Researcher: What surface of the target does this nanobody cover?

Modeller: A mostly helical face of the sulfurtransferase TusA and an adjoining loop, where hydrophobic side chains lie beside lysines and arginines. Nothing here is measured; both structures and outcomes are computed predictions.

Researcher: The target sequence is: MHIDKEIDTSGLNCPLPILKAKKALNEMSSGQVLKVTATDPGAWRDFEAFARQTGNDLLMQEKTETAFVFALKRR

The starting binder is: EVQLLESGGGEVQPGGSLRLSCAASGFTFSDYHMSWYRQAPGKQREWVSTIDVDGDAFYAESVKGRFTISRDNAKNTLYLQMSSLRAEDTAVYYCARISGDLDVVTSVDDLVWGQGTLVTVKP

Structure prediction before any mutation:
């Protein structure tokens, strides 16, 4: 999977990961992919809801030993 | 001086509704993301909802479908309409300001907080 932009929101709590992801996606072109790393336990479901609400595609949603990793395709 | 003043809290029966307000002063309200948080007795403060500078609203899963955040930039006021209230919603509710420039926001210490308004959902 090609990643066009990455942001790391580790250590930040809601809503900061969501707001930073939205800002990053707004700076991107339709079809580009944003990778987001987050550690807030709430981020797992928050990014699911964010993708549905904004129309961006949630292409990847995985857990690592230390974080959650998401890939969002800009609508 | 930046100030955030919450109001509208009170006692309500389960299934009931309340509308919280947060009156803001001392800054250009429309330039900031605004949030509601809550803190139940003995628990950590938790995020409830955010409305950003574009008017897009985001919700914690536990309140989605029951709470509606809104803002009136002409009145410098943030609102939280709460419905279908449950005992687990009992908490002090806080208004918070988040800088529109997210590059400068690195922790909850970077937010500006109100004093809180108590919501009690009776057993």
């Amino acid at each position: 999977m090609h990643i066009d932009k990455e942001i790391d929101t580790s250590g930040l709590n809601c809503p900061l990961p969501i707001l930073k992801a939205k800002k990053a996606l707004n700076e991107m072109s339709s079809g580009q992919v944003l990778k987001v790393t987050a550690t807030d336990p709430g981020a797992w479901r928050d990014f699911e809801a964010f993708a549905r609400q904004t129309g961006n595609d949630l292409l990847m949603q995985e857990k690592t030993e230390t974080a959650f990793v998401f890939a969002l395709k800009r609508r | 001086e930046v100030q955030l003043l919450e109001s509208g809290g009170g006692e309500v029966q389960p299934g009931g509704s309340l509308r919280l307000s947060c009156a803001a002063s001392g800054f250009t309200f429309s330039d900031y993301h605004m949030s509601w948080y809550r803190q139940a007795p003995g628990k950590q403060r938790e995020w409830v909802s955010t409305i950003d500078v574009d008017g897009d609203a985001f919700y914690a899963e536990s309140v989605k479908g029951r709470f509606t955040i809104s803002r009136d930039n002409a009145k410098n006021t943030l609102y939280l309409q709460m419905s279908s209230l449950r005992a687990e919603d009992t908490a002090v509710y806080y208004c918070a300001r988040i800088s529109g420039d997210l590059d400068v926001v690195t922790s909850v210490d970077d937010l500006v907080w109100g004093q809180g308004t108590l919501v009690t959902v009776k057993p």

Numbering runs sequentially along each chain, without an antibody scheme. The first mutant has proline in place of Ser99 and serine in place of Thr106, in CDR3. Does that make a better or worse binder?

Modeller: Ser99 has no steady target contact, and Thr106 grazes target Leu12. Predicted binding stays comparable, so the starting design remains the baseline. The new residues engage the target no more than the old, though a few contacts elsewhere lapse.

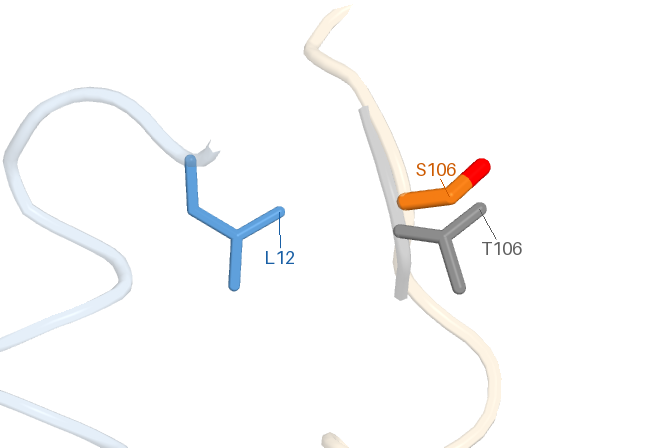
Serine in place of Thr106 near target Leu12, with the old side chain gray, the new orange and target residues blue. Here and below, any dashes link polar atoms that lie close in one sampled model; the text follows the consensus of the predictions, so the two can differ.

Researcher: Is tyrosine in place of Leu102, with glycine in place of Asp103, worth it?

Modeller: In CDR3, Leu102 rests against target Leu19, Lys20 and Lys23, with a backbone hydrogen bond to Lys20; Asp103 forms a salt bridge with Lys23. Probably not, as binding is predicted to fall. Tyrosine keeps Leu19 and Lys23, but the hydrogen bond and bridge disappear, a plausible cause.

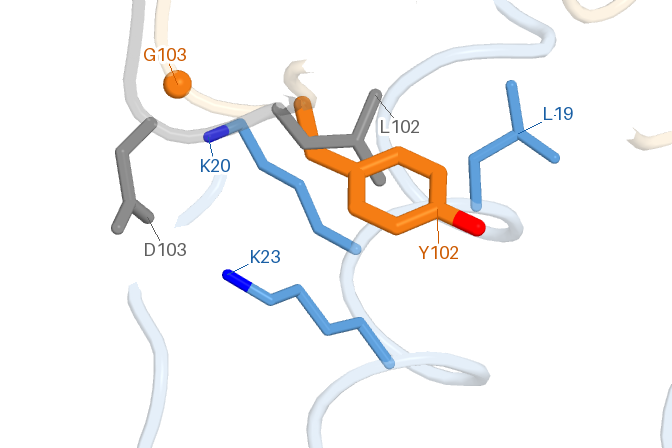
Tyrosine in place of Leu102 and glycine in place of Asp103, beside target Leu19, Lys20 and Lys23.

Researcher: Is binding lower or higher with tyrosine in place of Ser35 and tryptophan in place of Asp52?

Modeller: Ser35 in CDR1 brushes target Pro15; Asp52 in CDR2 pairs with target Lys22. Predicted binding is much lower. No reliable binding arrangement emerges, so crowding and lost charge pairing are only guesses.

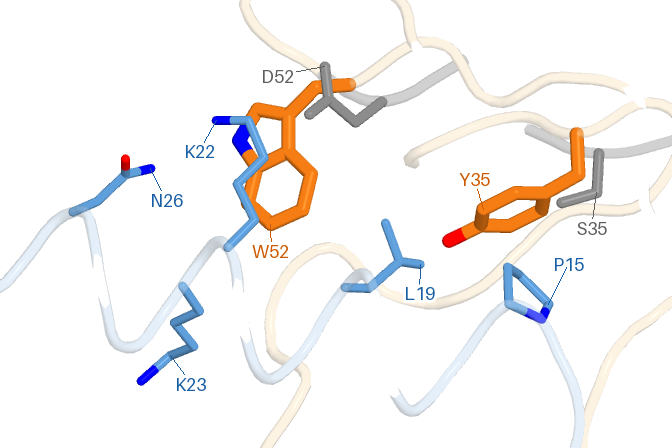
Tyrosine in place of Ser35 and tryptophan in place of Asp52, near target Pro15, Leu19 and Lys22.

Researcher: With tyrosine in place of Asp56 and threonine in place of Ala57, does the binder become less sticky?

Modeller: In CDR2, Asp56 forms a salt bridge with target Lys22, and Ala57 a backbone hydrogen bond to target Gln53. No, it is predicted to be stickier, and becomes the baseline. Threonine keeps that bond, while tyrosine lies across target Lys22, Gln53 and Thr54. Broader packing may outweigh the lost bridge, since binder Asp52 and Asp54 still pair with that lysine.

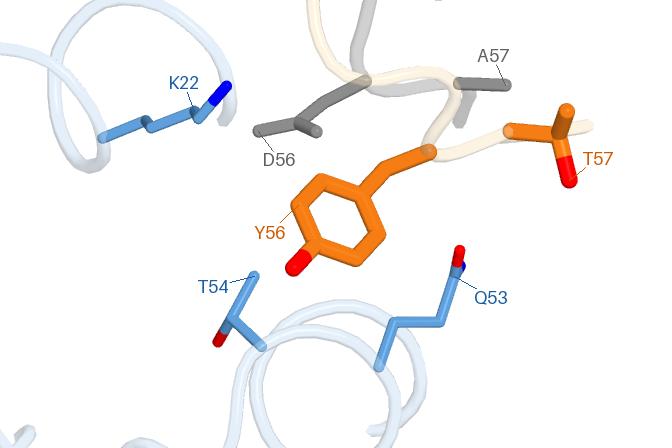
Tyrosine in place of Asp56 and threonine in place of Ala57, beside target Lys22, Gln53 and Thr54.

Researcher: Should glutamate in place of Asp52, with threonine in place of Tyr56, be avoided?

Modeller: Asp52 pairs with target Lys22, which Tyr56 covers along with Gln53 and Thr54. Yes, predicted binding drops. Glutamate keeps the bridge and reaches target Leu19, but threonine only skims Lys22, suggesting the ring is missed.

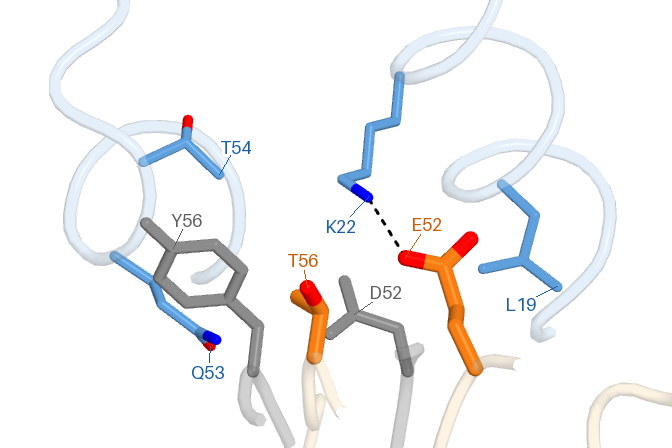
Glutamate in place of Asp52 and threonine in place of Tyr56, near target Leu19, Lys22, Gln53 and Thr54.

Researcher: Do tyrosines in place of Phe58 and Leu102 make a better or worse binder?

Modeller: Phe58 in CDR2 meets target Ile18 and Phe50; Leu102 covers target Leu19, Lys20 and Lys23. A worse one, by prediction. Tyr58 keeps both partners while Tyr102 loses steady contact, making it the likelier cause.

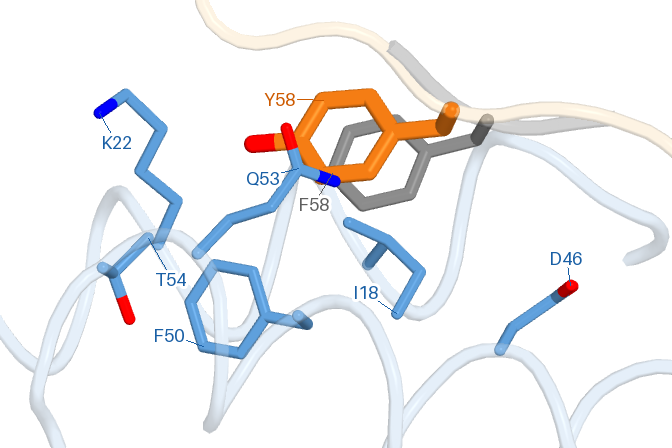
Tyrosine in place of Phe58, near target Ile18, Asp46 and Phe50.

Researcher: How about glutamine in place of Leu102 and aspartate in place of Val105? Worth it?

Modeller: Leu102 sits by target Leu19, and Val105, also in CDR3, against target Leu16. Probably not; weaker binding is expected. Neither replacement holds a contact, and binder Asp103 loses its salt bridge. Polar groups seem ill suited to these target leucines.

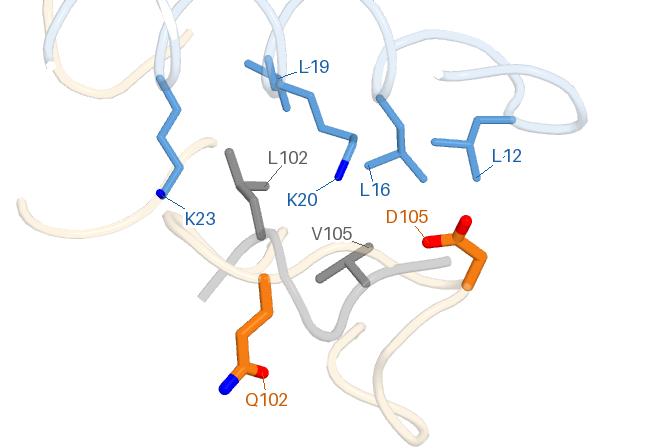
Glutamine in place of Leu102 and aspartate in place of Val105, near target Leu16, Leu19 and Lys23.

Researcher: Is binding lower or higher with tyrosine in place of Asp54 and tryptophan in place of Leu102?

Modeller: Asp54 in CDR2 pairs with target Lys22; Leu102 touches target Leu19, Lys20 and Lys23. Far lower, the prediction says. The binder has no dependable placement, so contacts cannot explain it.

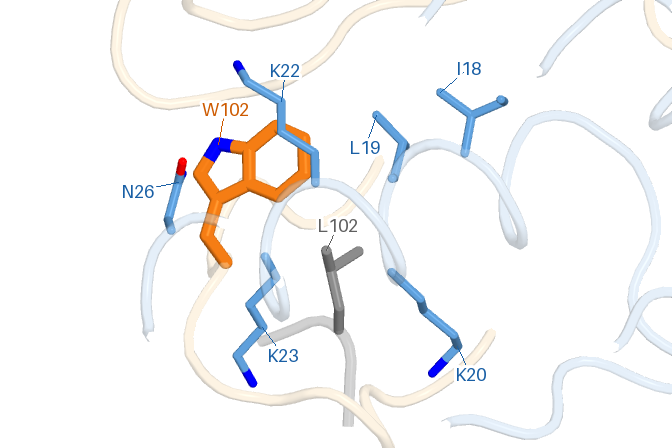
Tryptophan in place of Leu102, overlaid on the earlier design's pose near target Leu19, Lys20 and Lys23.

Researcher: Is it less sticky with lysine in place of Tyr56 and arginine in place of Asp103?

Modeller: Tyr56 spans target Lys22, Gln53 and Thr54; Asp103 pairs with target Lys23. Yes, it is modelled as far less sticky. The arrangement is uncertain, but the new positive charges may repel those lysines.

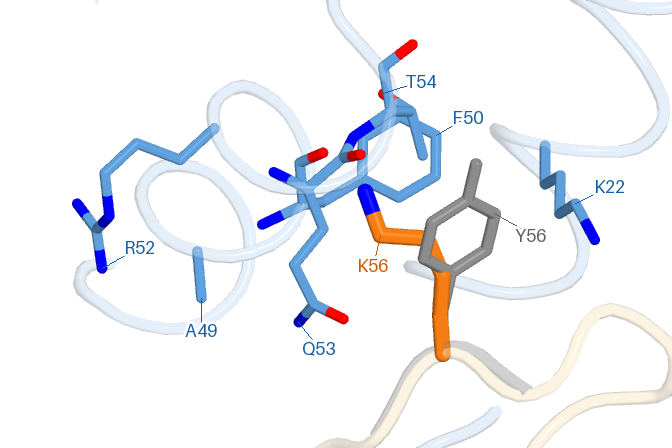
Lysine in place of Tyr56, overlaid on the earlier design's pose near target Lys22, Gln53 and Thr54.

Researcher: Should alanine in place of Thr57, with aspartate in place of Leu102, be avoided?

Modeller: Thr57 bonds through its backbone to target Gln53; Leu102 lies against target Leu19, Lys20 and Lys23. Yes, computed binding drops. Alanine keeps the bond, but aspartate leaves Leu19 and scarcely reaches the lysines. Opposite charge appears no substitute for packing there.

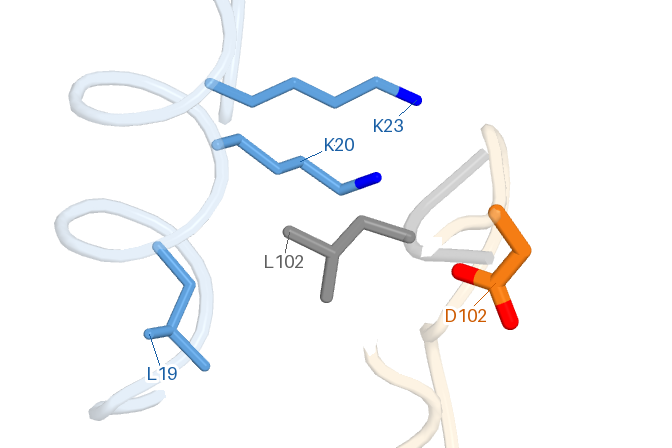
Aspartate in place of Leu102, beside target Leu19, Lys20 and Lys23.

Researcher: Is the binder better or worse with isoleucine in place of Val53 and phenylalanine in place of Leu111?

Modeller: Val53 in CDR2 grazes target Lys22; Leu111 in CDR3 has no steady partner. It is predicted to be better, and becomes the baseline. Isoleucine still only grazes, whereas phenylalanine reaches target Leu16, plausibly extending the hydrophobic interface. Binder Phe58 and Thr106 gain packing with target Ala49 and Leu12 respectively, while binder Leu102 loses its packing with Lys20.

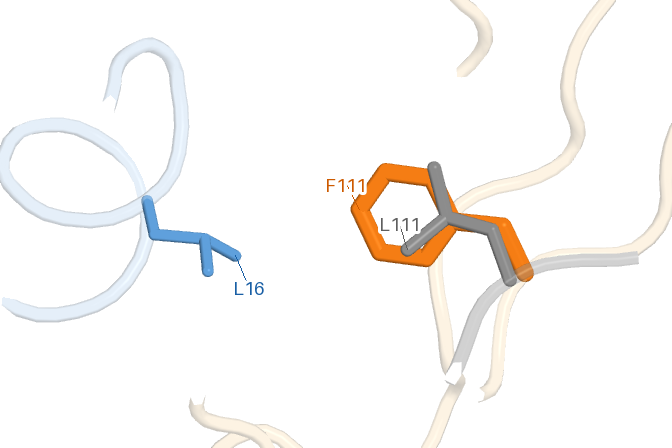
Phenylalanine in place of Leu111, beside target Leu16.

Researcher: Is arginine in place of Ser35, with glutamate in place of Asp54, worthwhile?

Modeller: Ser35 lightly touches target Pro15; Asp54 pairs with target Lys22. Probably not; predicted binding falls sharply. No trustworthy arrangement results. Glutamate preserves the charge, so the bulky arginine is more suspect.

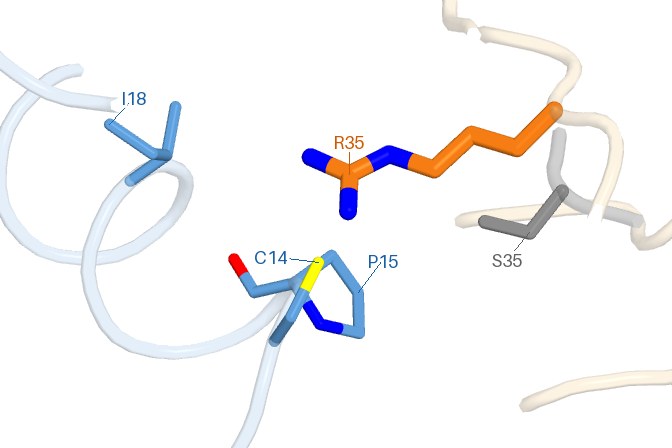
Arginine in place of Ser35, near target Cys14, Pro15 and Ile18.

Researcher: Is binding lower or higher with aspartates in place of Tyr56 and Leu102?

Modeller: Tyr56 now rests on target Gln53 and Thr54, and Leu102 on target Leu19 and Lys23. Modelled binding is far lower. Asp56 forms a salt bridge with target Lys22, while Asp102 merely brushes Lys23. The bridge apparently cannot repay the lost packing.

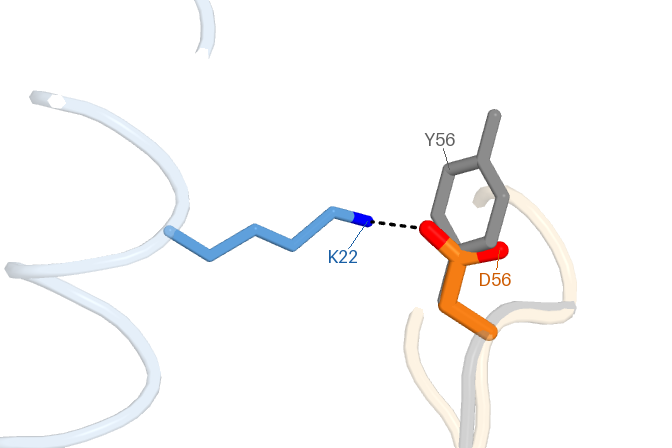
Aspartate in place of Tyr56 near target Lys22, with the old binder overlaid on the new pose.

Researcher: Does aspartate in place of Tyr56, with alanine in place of Thr57, make it less sticky?

Modeller: Both old residues contact target Gln53, and Tyr56 also Thr54. Yes, much less sticky in the prediction. This reversion restores the bridge to target Lys22 and keeps the backbone bond, again pointing to tyrosine's packing as the loss.

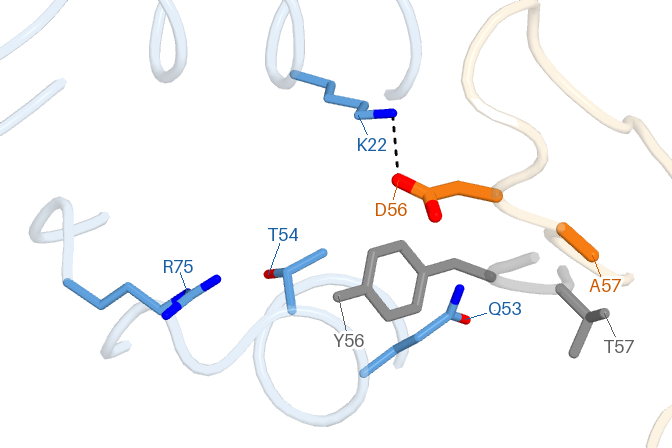
Aspartate in place of Tyr56 and alanine in place of Thr57, near target Lys22, Gln53 and Thr54.

Researcher: Should threonine in place of His33, with tryptophan in place of Asp103, be avoided?

Modeller: His33 in CDR1 touches target Leu19; Asp103 pairs with target Lys23. Yes, binding is expected to drop. Threonine keeps Leu19, and tryptophan meets target Ile7, Lys23 and Ala24, with a backbone hydrogen bond to Lys20. These additions may not compensate for the salt bridge.

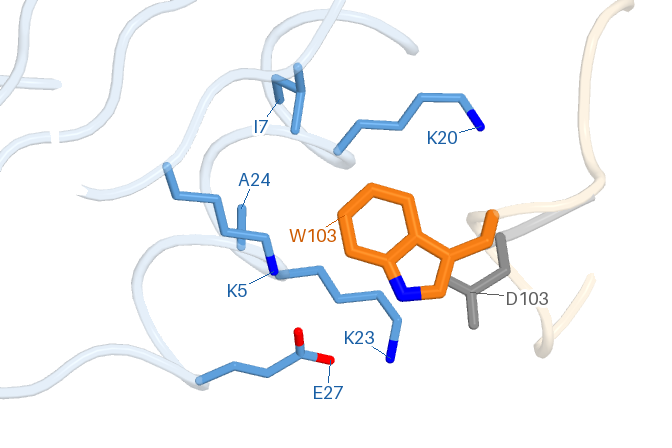
Tryptophan in place of Asp103, near target Ile7, Lys20, Lys23 and Ala24.

Researcher: Do leucine in place of Tyr56 and glutamate in place of Phe111 give a better or worse binder?

Modeller: Tyr56 covers target Gln53 and Thr54; Phe111 meets target Leu16. A far worse binder is predicted. Leucine contacts target Lys22 instead and glutamate finds no steady partner, so losing either ring could contribute.

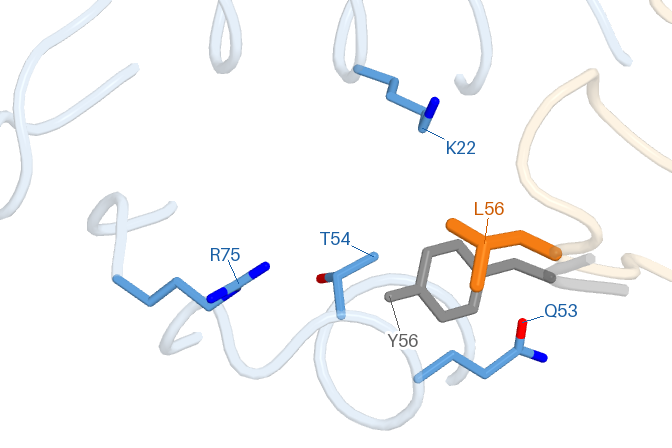
Leucine in place of Tyr56, near target Lys22, Gln53 and Thr54.

Researcher: Is phenylalanine in place of Thr50, with glutamate in place of Leu102, worth it?

Modeller: Thr50 in CDR2 touches target Pro15; Leu102 meets target Leu19 and Lys23 and hydrogen-bonds to Lys20. Probably not; a large loss of binding is predicted. Yet glutamate keeps those contacts and phenylalanine adds target Ile18 and Leu19. Binder Val105 and Thr106 lose interactions, but the contacts do not clearly explain the fall.

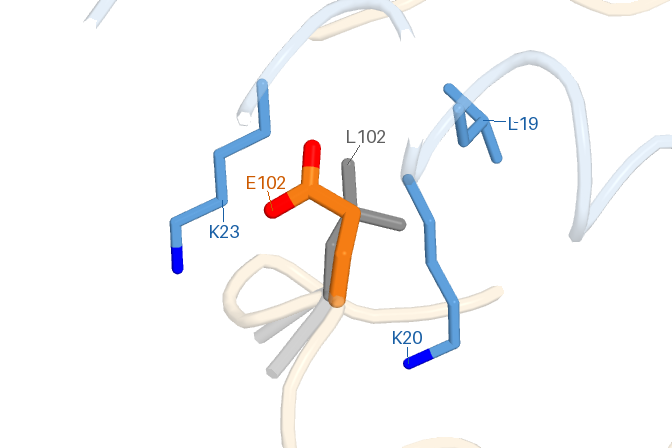
Glutamate in place of Leu102, beside target Leu19, Lys20 and Lys23.

Researcher: Which design is best overall?

Modeller: The one carrying Ile53, Tyr56, Thr57 and Phe111, predicted to bind far better than the start, with a confidently modelled interface: EVQLLESGGGEVQPGGSLRLSCAASGFTFSDYHMSWYRQAPGKQREWVSTIDIDGYTFYAESVKGRFTISRDNAKNTLYLQMSSLRAEDTAVYYCARISGDLDVVTSVDDFVWGQGTLVTVKP

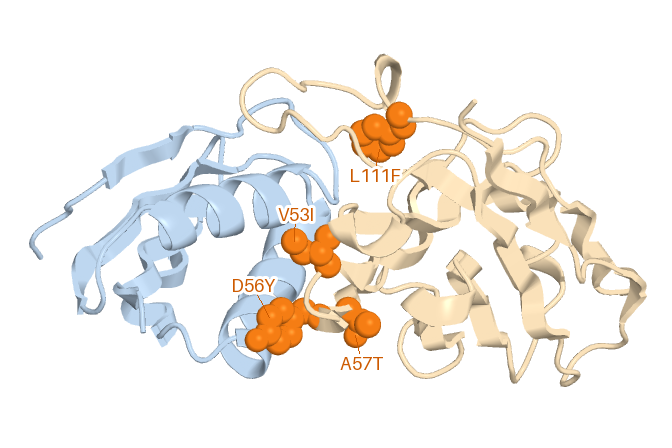
The final complex, target pale blue and binder pale orange, with side chains that differ from the start as orange spheres.

Researcher: What does this target want from a binder?

Modeller: Edits come in pairs, so individual roles are inferred. The predictions favor aromatic rings at binder position 56 against target Gln53 and Thr54, at 58 against Ile18, Ala49 and Phe50, and at 111 against Leu16. They favor binder Leu102 and Val105 over target Leu19 and Leu16, with acids at binder positions 52 and 54 for target Lys22 and at 103 for Lys23. They disfavor mutants with bulk at binder position 35, positive charge facing those lysines, or replacements for Tyr56 or Leu102, even when a new salt bridge forms.